# Designing an antibody Fv against the repressor SdpR

The starting design is an antibody Fv modelled against SdpR, a bacterial transcriptional repressor. It sits mainly on its heavy-chain loops, which rest on a helical, glutamate-rich face of the target.

Target sequence: MATLTKDYGKYALLMKALGDETRAKIFDMLSEGEKCACNILEEFNITQPTLSYHMKILCESGLVNSRRDGVWTKYSINKESLDTIKIFFDDINMRFGK

Starting design: VH: QVQLKESGPGLVAPSQSLSITCTVSGFFYRPIDVNWVRQPPGKGLEWLGMIGRFGKKYYNSALKSRLSISKDNSKSQVFLKMNSLHTDDTARYYCARKENSALKYWGQGTTLTVSS VL: DIQMTQSPASLSASVGETVTITCRASGNVGNLVAWYQQKQGKSPQLLVYYASRLADGVPSRFSGSGSGTQYSLKINSLQPEDFGSYYCQHYYSGVYTFGGGTKLEIK

Modelled complex:
């Protein structure tokens, strides 16, 4: 098997972004499709600034895309980044199970 | 095929407490969220409250002092408790699940009659 | 607290007609408005969300519109199965508020 060049810095960044209970829950919510900050905030006992902090981490990691829609910011999963984490774990699992 | 089913006591005396259970089926691995809505005979819909997928609760401000919503994710059940019942609380009680800020999935409802 | 004033309270129409039901919110609360149909003895069914988006399986003769404080549900070319009650509903910050309802009866 040809050895792929791995970006452990990118893997670590993506995993750190999900390494928080609130951010894991937010990411799971986005599996249902694009959501505004208001839809996300209604599920948590946190302030708007605290939500913005979490979304900044998710967006800067590349796991979540944001776009402005009028006065609302909307968020969605970045499929490519999600696939990166999945492929990393799938590769480990394949080699480990041999 | 999300399905919701309400179950409750049917008939309760005034001043007593109500407990209604909403059982959610057809999609199990996600945390459940439920809204409660009631409809008195021949009248319109009244939203009572909700519990979000992660436990945050919202209540109709007019009824907040008498309402309590809780859930058990492991059993896929949500519970509505209402204290100090009046005859005006006679209604059909629905549980419903939101999607896109609207109530997409509805149970068939269960009737509560409050009468001495 | 947002109030939703729905009108008319009742409406008679014939099959094939076009009808419009309106809701006015007591304040400008955005486009988080839904419309529901309820047939006698049945649970409500979602027709429209986000003011203008049709729910899955809803016929294209239904349409929602509006902005600010004024919202409408239009039913083109009424069919026999369209008679029943209709409710608007506003969502704001975890709280839902229903309009008073409109009973649509066959003429």
């Amino acid at each position: 098997m040809a050895t792929l060049t791995k970006d452990y810095g990118k893997y670590a960044l993506l995993m750190k972004a999900l390494g928080d209970e609130t951010r894991a829950k937010i990411f799971d919510m986005l599996s249902e499709g694009e959501k505004c900050a208001c839809n996300i905030l209604e599920e948590f006992n946190i302030t708007q600034p605290t939500l913005s902090y979490h979304m900044k981490i998710l967006c800067e990691s590349g796991l979540v895309n944001s776009r402005r829609d009028g006065v609302w910011t909307k968020y969605s999963i970045n499929k490519e980044s999600l696939d990166t984490i999945k492929i990393f774990f799938d590769d480990i699992n394949m080699r480990f199970g041999k | 095929q999300v399905q919701l089913k309400e179950s409750g006591p049917g008939l309760v005396a005034p001043s007593q407490s109500l407990s209604i259970t909403c059982t959610v089926s057809g999609f199990f691995y996600r945390p459940i969220d439920v809204n409660w809505v009631r409809q008195p005979p021949g009248k319109g819909l009244e939203w009572l409250g909700m519990i979000g997928r992660f436990g945050k609760k919202y209540y109709n401000s007019a009824l907040k002092s008498r309402l309590s919503i809780s859930k058990d994710n492991s059993k896929s059940q949500v519970f509505l408790k209402m204290n100090s019942l009046h005859t005006d609380d006679t209604a059909r009680y629905y549980c419903a699940r939101k999607e896109n800020s609207a109530l997409k999935y509805w149970g068939q409802g269960t009737t509560l009659t409050v009468s001495s | 607290d947002i109030q939703m004033t729905q009108s008319p309270a009742s409406l008679s129409a014939s099959v094939g007609e076009t009808v419009t039901i309106t809701c006015r919110a007591s304040g400008n609360v955005g486009n988080l408005v839904a419309w529901y149909q309820q047939k006698q003895g049945k649970s409500p069914q979602l027709l429209v969300y986000y003011a203008s988006r049709l729910a899955d399986g809803v016929p294209s003769r239904f349409s929602g519109s509006g902005s600010g404080t004024q919202y409408s549900l239009k039913i083109n070319s009424l069919q026999p199965e369209d008679f029943g009650s209709y409710y608007c509903q506003h969502y704001y910050s975890g709280v839902y508020t229903f309009g008073g309802g409109t009973k649509l009866e066959i003429k």

All structures here are predicted, and every binding outcome is computed from them rather than measured. Binder residues carry H: for the heavy chain or L: for the light chain, while target residues have no prefix. Numbering runs sequentially along each chain and follows no antibody scheme.

In CDR-H2, H:R53 forms salt bridges with E32 and E43, H:F54 lies against K25, M29, E43 and F44, and H:K56 and H:Y58 hydrogen-bond to the backbones of F44 and E42, respectively. H:R30 in CDR-H1 also pairs with E32. From CDR-H3, H:K98 bridges to E42 and E43, and H:S101 hydrogen-bonds to N39. The light chain meets E42 through L:Y91 in CDR-L3.

Each variant is built on the current lead, which at first is this design.

## 1. H:K56H and H:K98Y

Compared with the current lead, H:K56H with H:K98Y is predicted to produce far looser binding. H:K56 lies along E43, F44 and N45, and H:K98 pairs with E42 and E43, but the variant cannot be placed reliably. Removing positive charge beside these glutamates is a plausible cause, though neither swap is tested alone.

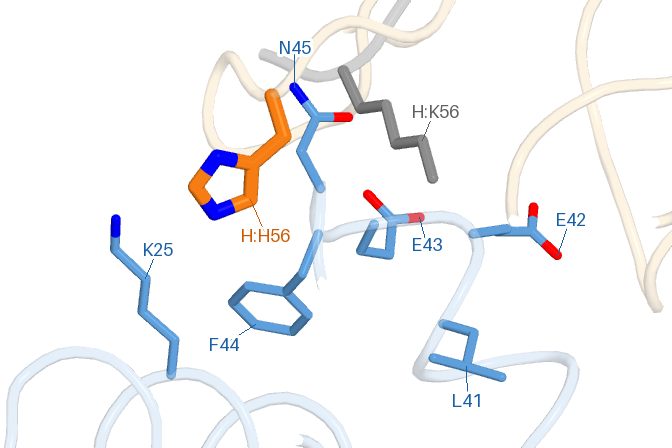
H:K56H near E43, F44 and N45, with the old side chain gray, the new one orange and target residues blue. In every panel, a dashed line is a polar contact in that particular model; the text goes by what most predictions agree on, which may be fewer bonds.

## 2. H:R53Y, H:F54P and H:K56S

The H:R53Y, H:F54P and H:K56S swaps severely compromise predicted affinity. No dependable pose emerges, so the new contacts are unknown. Losing both the arginine that pairs with E32 and E43 and the ring that covers M29 and F44 may leave CDR-H2 with little grip.

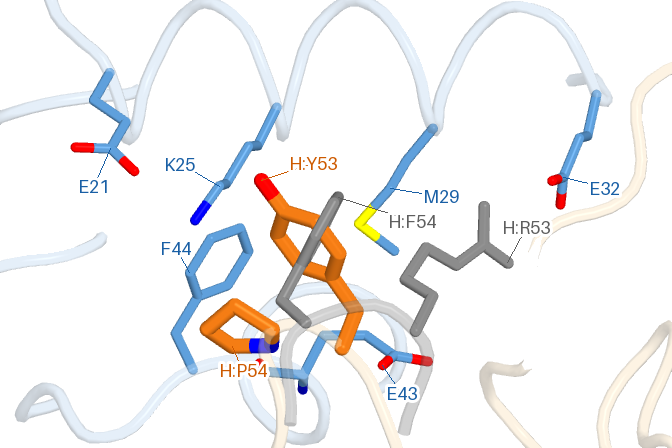
H:R53Y and H:F54P, laid onto the earlier design's pose, near M29, E32, E43 and F44.

## 3. L:Y91F and L:G94Y

L:Y91F with L:G94Y is modelled as a probably neutral change, and the current lead stays. Lacking the hydroxyl, L:F91 gives up the hydrogen bond to E42 and only grazes N39, while L:Y94 rests against E42, which the glycine hardly reached. The pose shifts: L:Y96 bonds to E42, L:Y50 bonds to the E34 backbone and L:Y92 meets W72, but H:K98 loses its bridge to E43. Gains and losses appear to cancel.

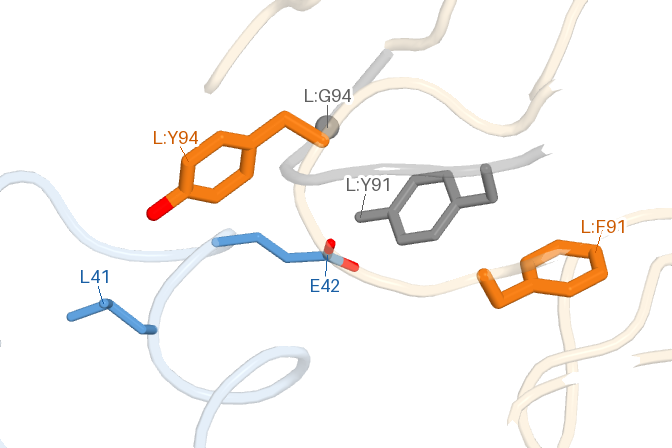
L:Y91F and L:G94Y beside L41 and E42.

## 4. H:N100D

Against the current lead, H:N100D yields tighter predicted binding and is carried forward. Neither asparagine nor aspartate makes a lasting target contact at this CDR-H3 position, so the contacts do not explain the gain.

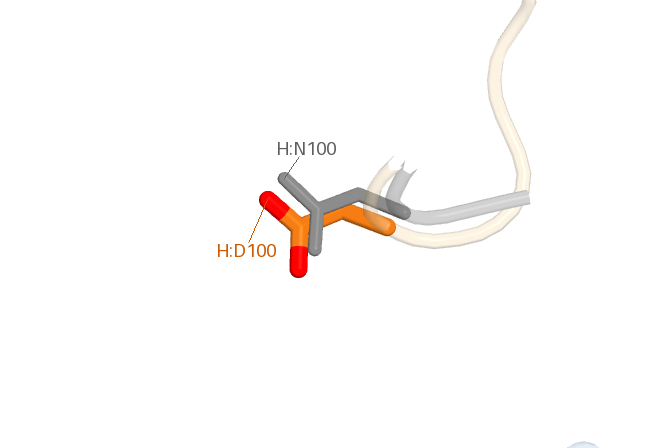
H:N100D, with no target residue close enough to draw.

## 5. H:Y58N and H:R97L

The H:Y58N and H:R97L swaps are expected to reduce affinity and are dropped. The shorter H:N58 loses the tyrosine's hydrogen bond to the E42 backbone, while neither H:R97 nor H:L97 holds a target contact. Elsewhere, hydrogen bonds to E42 and N39 appear, but H:D33 comes near the like-charged E43. The lost bond and this repulsion may outweigh the gains.

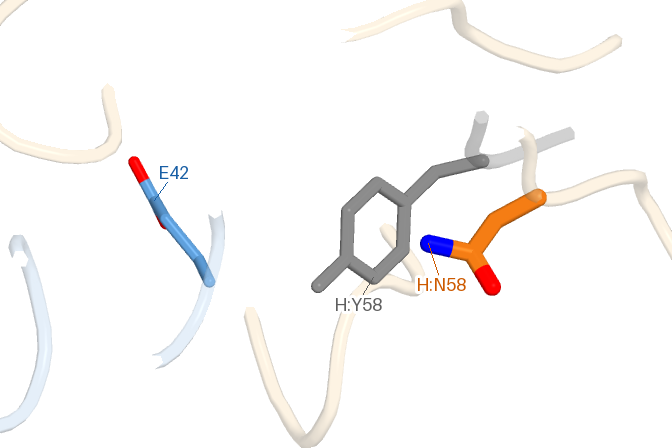
H:Y58N beside E42.

## 6. H:F54W and H:K56N

H:F54W with H:K56N probably makes a far worse binder, by prediction. The original residues together cover K25, M29 and the stretch from E43 to N45, whereas the variant finds no trustworthy placement. Tryptophan may be too bulky here, but its effect cannot be separated from the asparagine's.

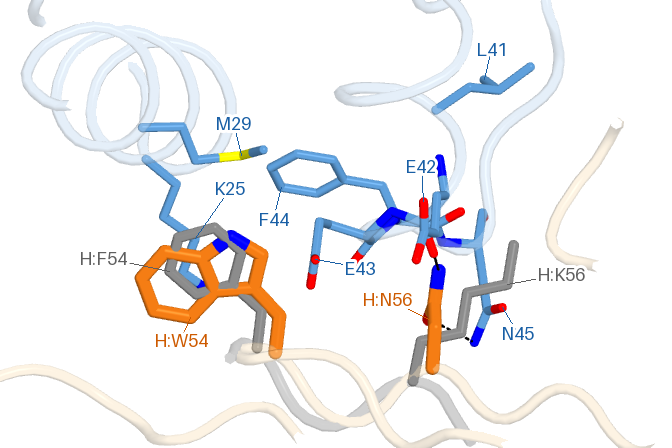
H:F54W and H:K56N near K25, M29, E43, F44 and N45.

## 7. L:G94N

L:G94N gives looser computed binding than the current lead. Glycine and asparagine both merely brush E42, so the contacts offer no explanation.

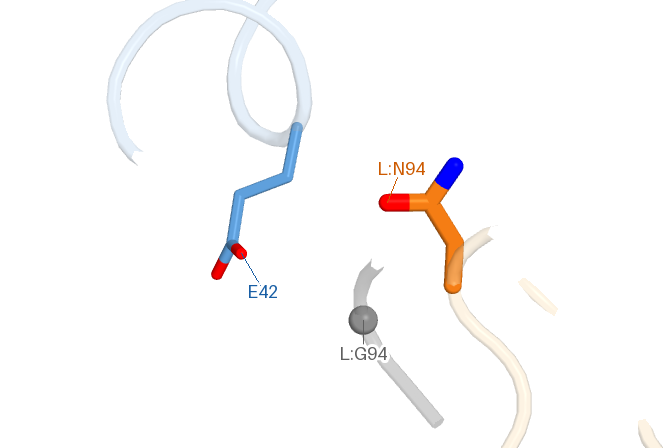
L:G94N beside E42.

## 8. H:K56V and L:G30L

The H:K56V and L:G30L swaps boost predicted affinity, and both are kept. H:V56 still touches E43 and N45 but loses the lysine's contact and hydrogen bond with F44. In CDR-L1, where glycine had no stable contact, L:L30 settles against V71 and W72 and makes a backbone hydrogen bond to W72.

L:L32 also meets C38 and W72, and H:S101 bonds to E42 as L:Y91 lets go of it. Burying the hydrophobic surface around W72 is a likely benefit, although the swaps are only tested together.

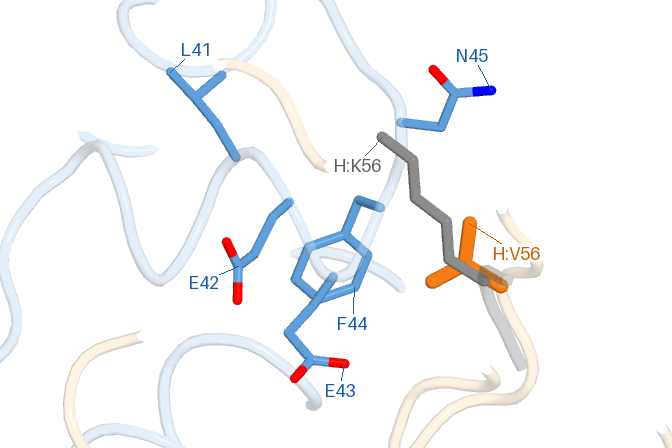
H:K56V near E43, F44 and N45.

## 9. H:R53S

H:R53S is predicted to make a far worse binder. Serine retains the backbone hydrogen bond to E43 but loses the salt bridges to E32 and E43 and the contact with M29. H:K98 and H:S101 also lose contacts with E42, while H:F54 gains some with E43. This single swap suggests that arginine's charge and reach matter greatly.

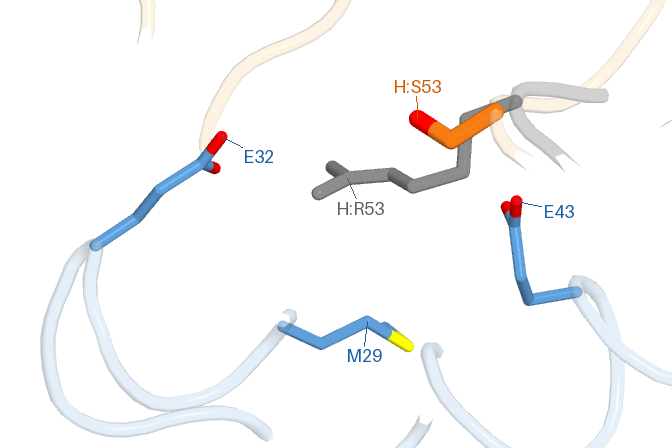
H:R53S near M29, E32 and E43.

## 10. H:R53M, H:F54V and H:S101F

Relative to the current lead, H:R53M, H:F54V and H:S101F produce far looser modelled binding. They remove the charge facing E32 and E43, the ring against K25, M29 and F44, and the hydroxyl bonded to N39 and E42. The resulting pose is too uncertain to read, and any of these losses could contribute.

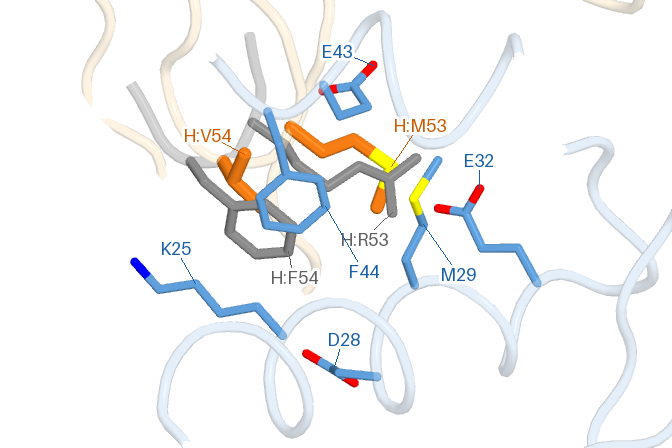
H:R53M and H:F54V near K25, M29, E32, E43 and F44.

## 11. H:D33E and L:Y91F

H:D33E with L:Y91F is computed to be roughly neutral and is not adopted. In CDR-H1, H:E33 just reaches E43, where aspartate had no steady contact, and L:F91 skims E42 as the tyrosine did. H:R53 gains packing against E32, while H:F54 leaves M29 and H:K98 loses its E43 bridge and its packing against E42, apparently at little net cost.

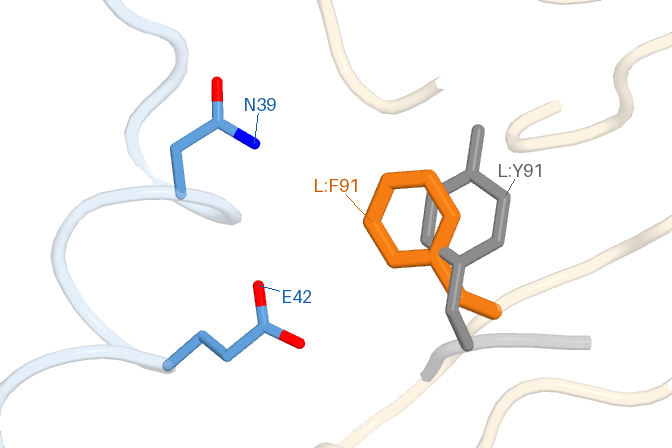
L:Y91F near N39 and E42.

## 12. H:S101T, L:Y91F and L:S93N

H:S101T, L:Y91F and L:S93N together make a better predicted binder, which becomes the current lead. H:T101 trades serine's hydrogen bonds to N39 and E42 for a faint touch on C38. L:F91 sits against C38 and E42, where tyrosine only grazed E42, and L:N93 newly brushes L41, E42 and N45.

H:D100 gains a backbone hydrogen bond to N39, while H:R30 loses its bridge to E32. A closer fit around C38 may help, but no single swap can be credited, and L:Y91F also appears in two neutral variants.

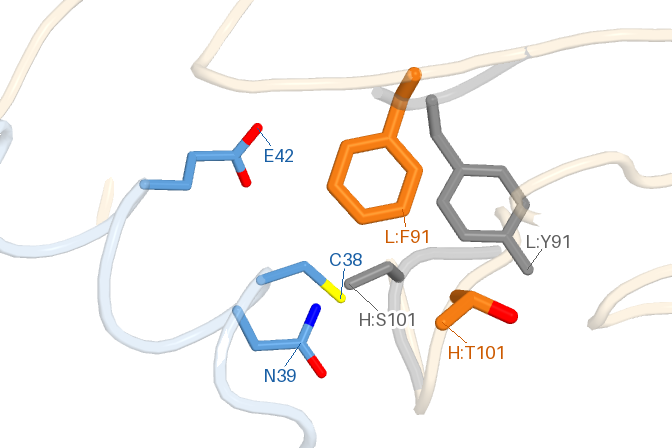
H:S101T and L:Y91F near C38, N39 and E42, with the old binder laid onto the new pose.

## 13. H:R53Y

Compared with the current lead, H:R53Y is predicted to loosen binding. Tyrosine preserves contact with M29 and E32 and the backbone hydrogen bond to E43, but cannot form the salt bridges. The penalty is smaller than serine's in an earlier lead, suggesting that bulk replaces part of what arginine offers.

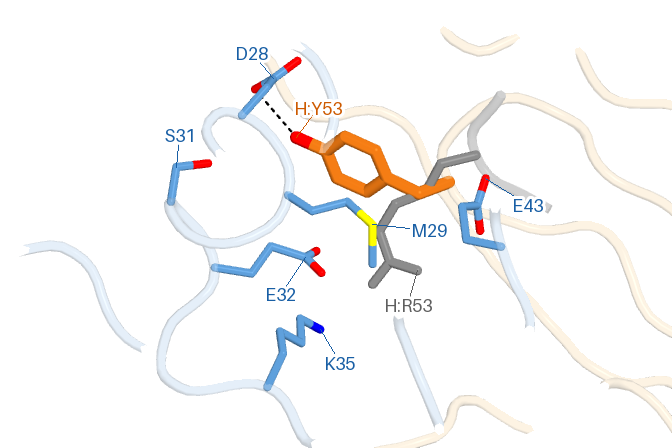
H:R53Y near M29, E32, K35 and E43.

## 14. H:D33E and H:Y58H

The H:D33E and H:Y58H swaps raise expected affinity and are carried forward. H:D33 lies close to the like-charged E43, whereas H:E33 scarcely meets it. H:H58 sheds tyrosine's packing against E42 and N45 but keeps the bond to the E42 backbone that asparagine lost. H:F54 regains M29, and L:Y50 bonds to the V71 backbone. Eased repulsion with the backbone bond intact may explain the pair's gain.

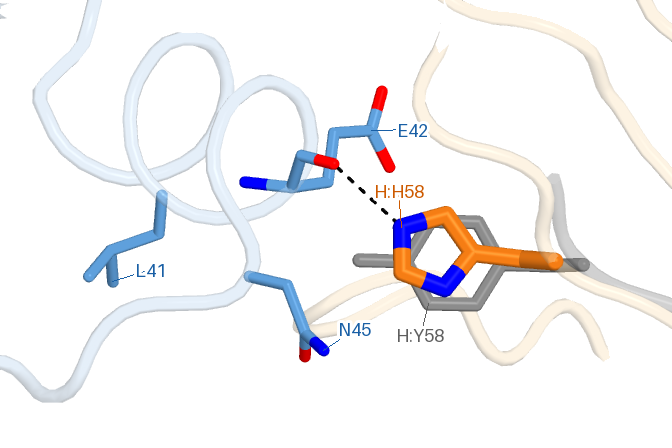
H:Y58H near L41, E42 and N45.

## 15. H:R30Y and H:K98R

H:R30Y with H:K98R probably makes a worse binder, as modelled, and the current lead stands. H:Y30 loses arginine's contact with E32, while H:R98 keeps the E42 salt bridge and adds contact with N39. H:R97 newly pairs with E32 and H:V56 reaches F44, so the contacts do not clearly account for the decline.

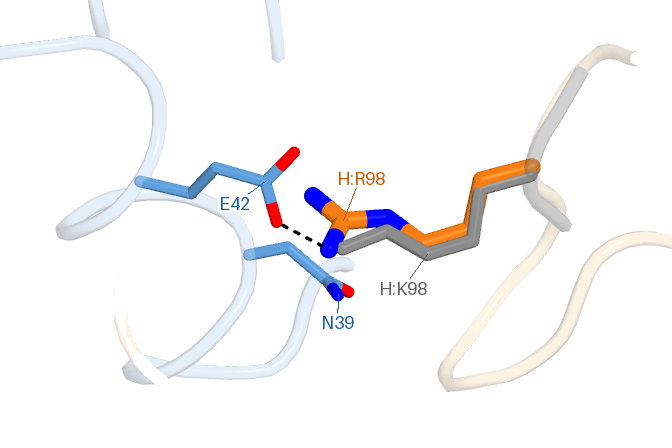
H:K98R near N39 and E42.

## The final design and what SdpR favors

Variant 14 is the best overall, with far better predicted binding than the start. It carries H:D33E, H:K56V, H:Y58H, H:N100D, H:S101T, L:G30L, L:Y91F and L:S93N.

Final design: VH: QVQLKESGPGLVAPSQSLSITCTVSGFFYRPIEVNWVRQPPGKGLEWLGMIGRFGVKHYNSALKSRLSISKDNSKSQVFLKMNSLHTDDTARYYCARKEDTALKYWGQGTTLTVSS VL: DIQMTQSPASLSASVGETVTITCRASGNVLNLVAWYQQKQGKSPQLLVYYASRLADGVPSRFSGSGSGTQYSLKINSLQPEDFGSYYCQHFYNGVYTFGGGTKLEIK

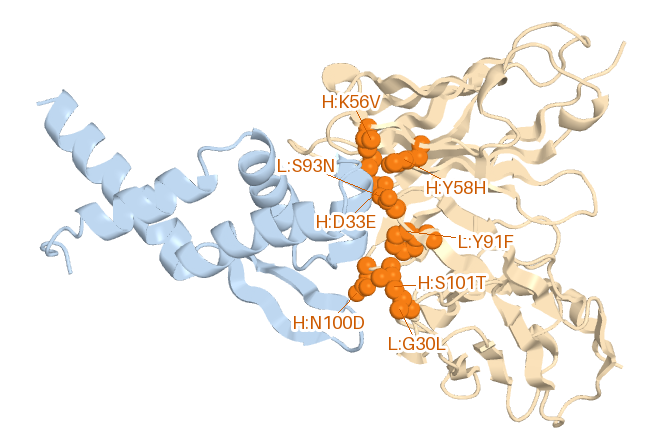
The final complex, with the target pale blue, the binder pale orange and side chains that differ from the start as orange spheres.

In this confidently modelled interface, positive side chains face the target's glutamates: H:R53 pairs with E32 and E43, and H:K98 with E42. H:R53 has the clearest support, since both single replacements weaken predicted binding. Around these charges, the predictions favor the ring of H:F54 against K25, M29 and F44, and a side chain such as H:H58 that can bond to the E42 backbone. H:V56 shows that its position can do without a charge. Aspartate is favored at H:D100, which in the final model pairs with K74.

The predictions also favor a second, hydrophobic patch, with L:L30, L:L32, L:F91 and L:Y92 covering C38, L41, V71 and W72. They disfavor L:G94N and, above all, stripping the charge from H:R53. Every variant that replaces H:F54 or H:K98 also fares worse, though always alongside other swaps. The favored course is to preserve H:R53, H:F54 and H:K98 and extend the packing around them.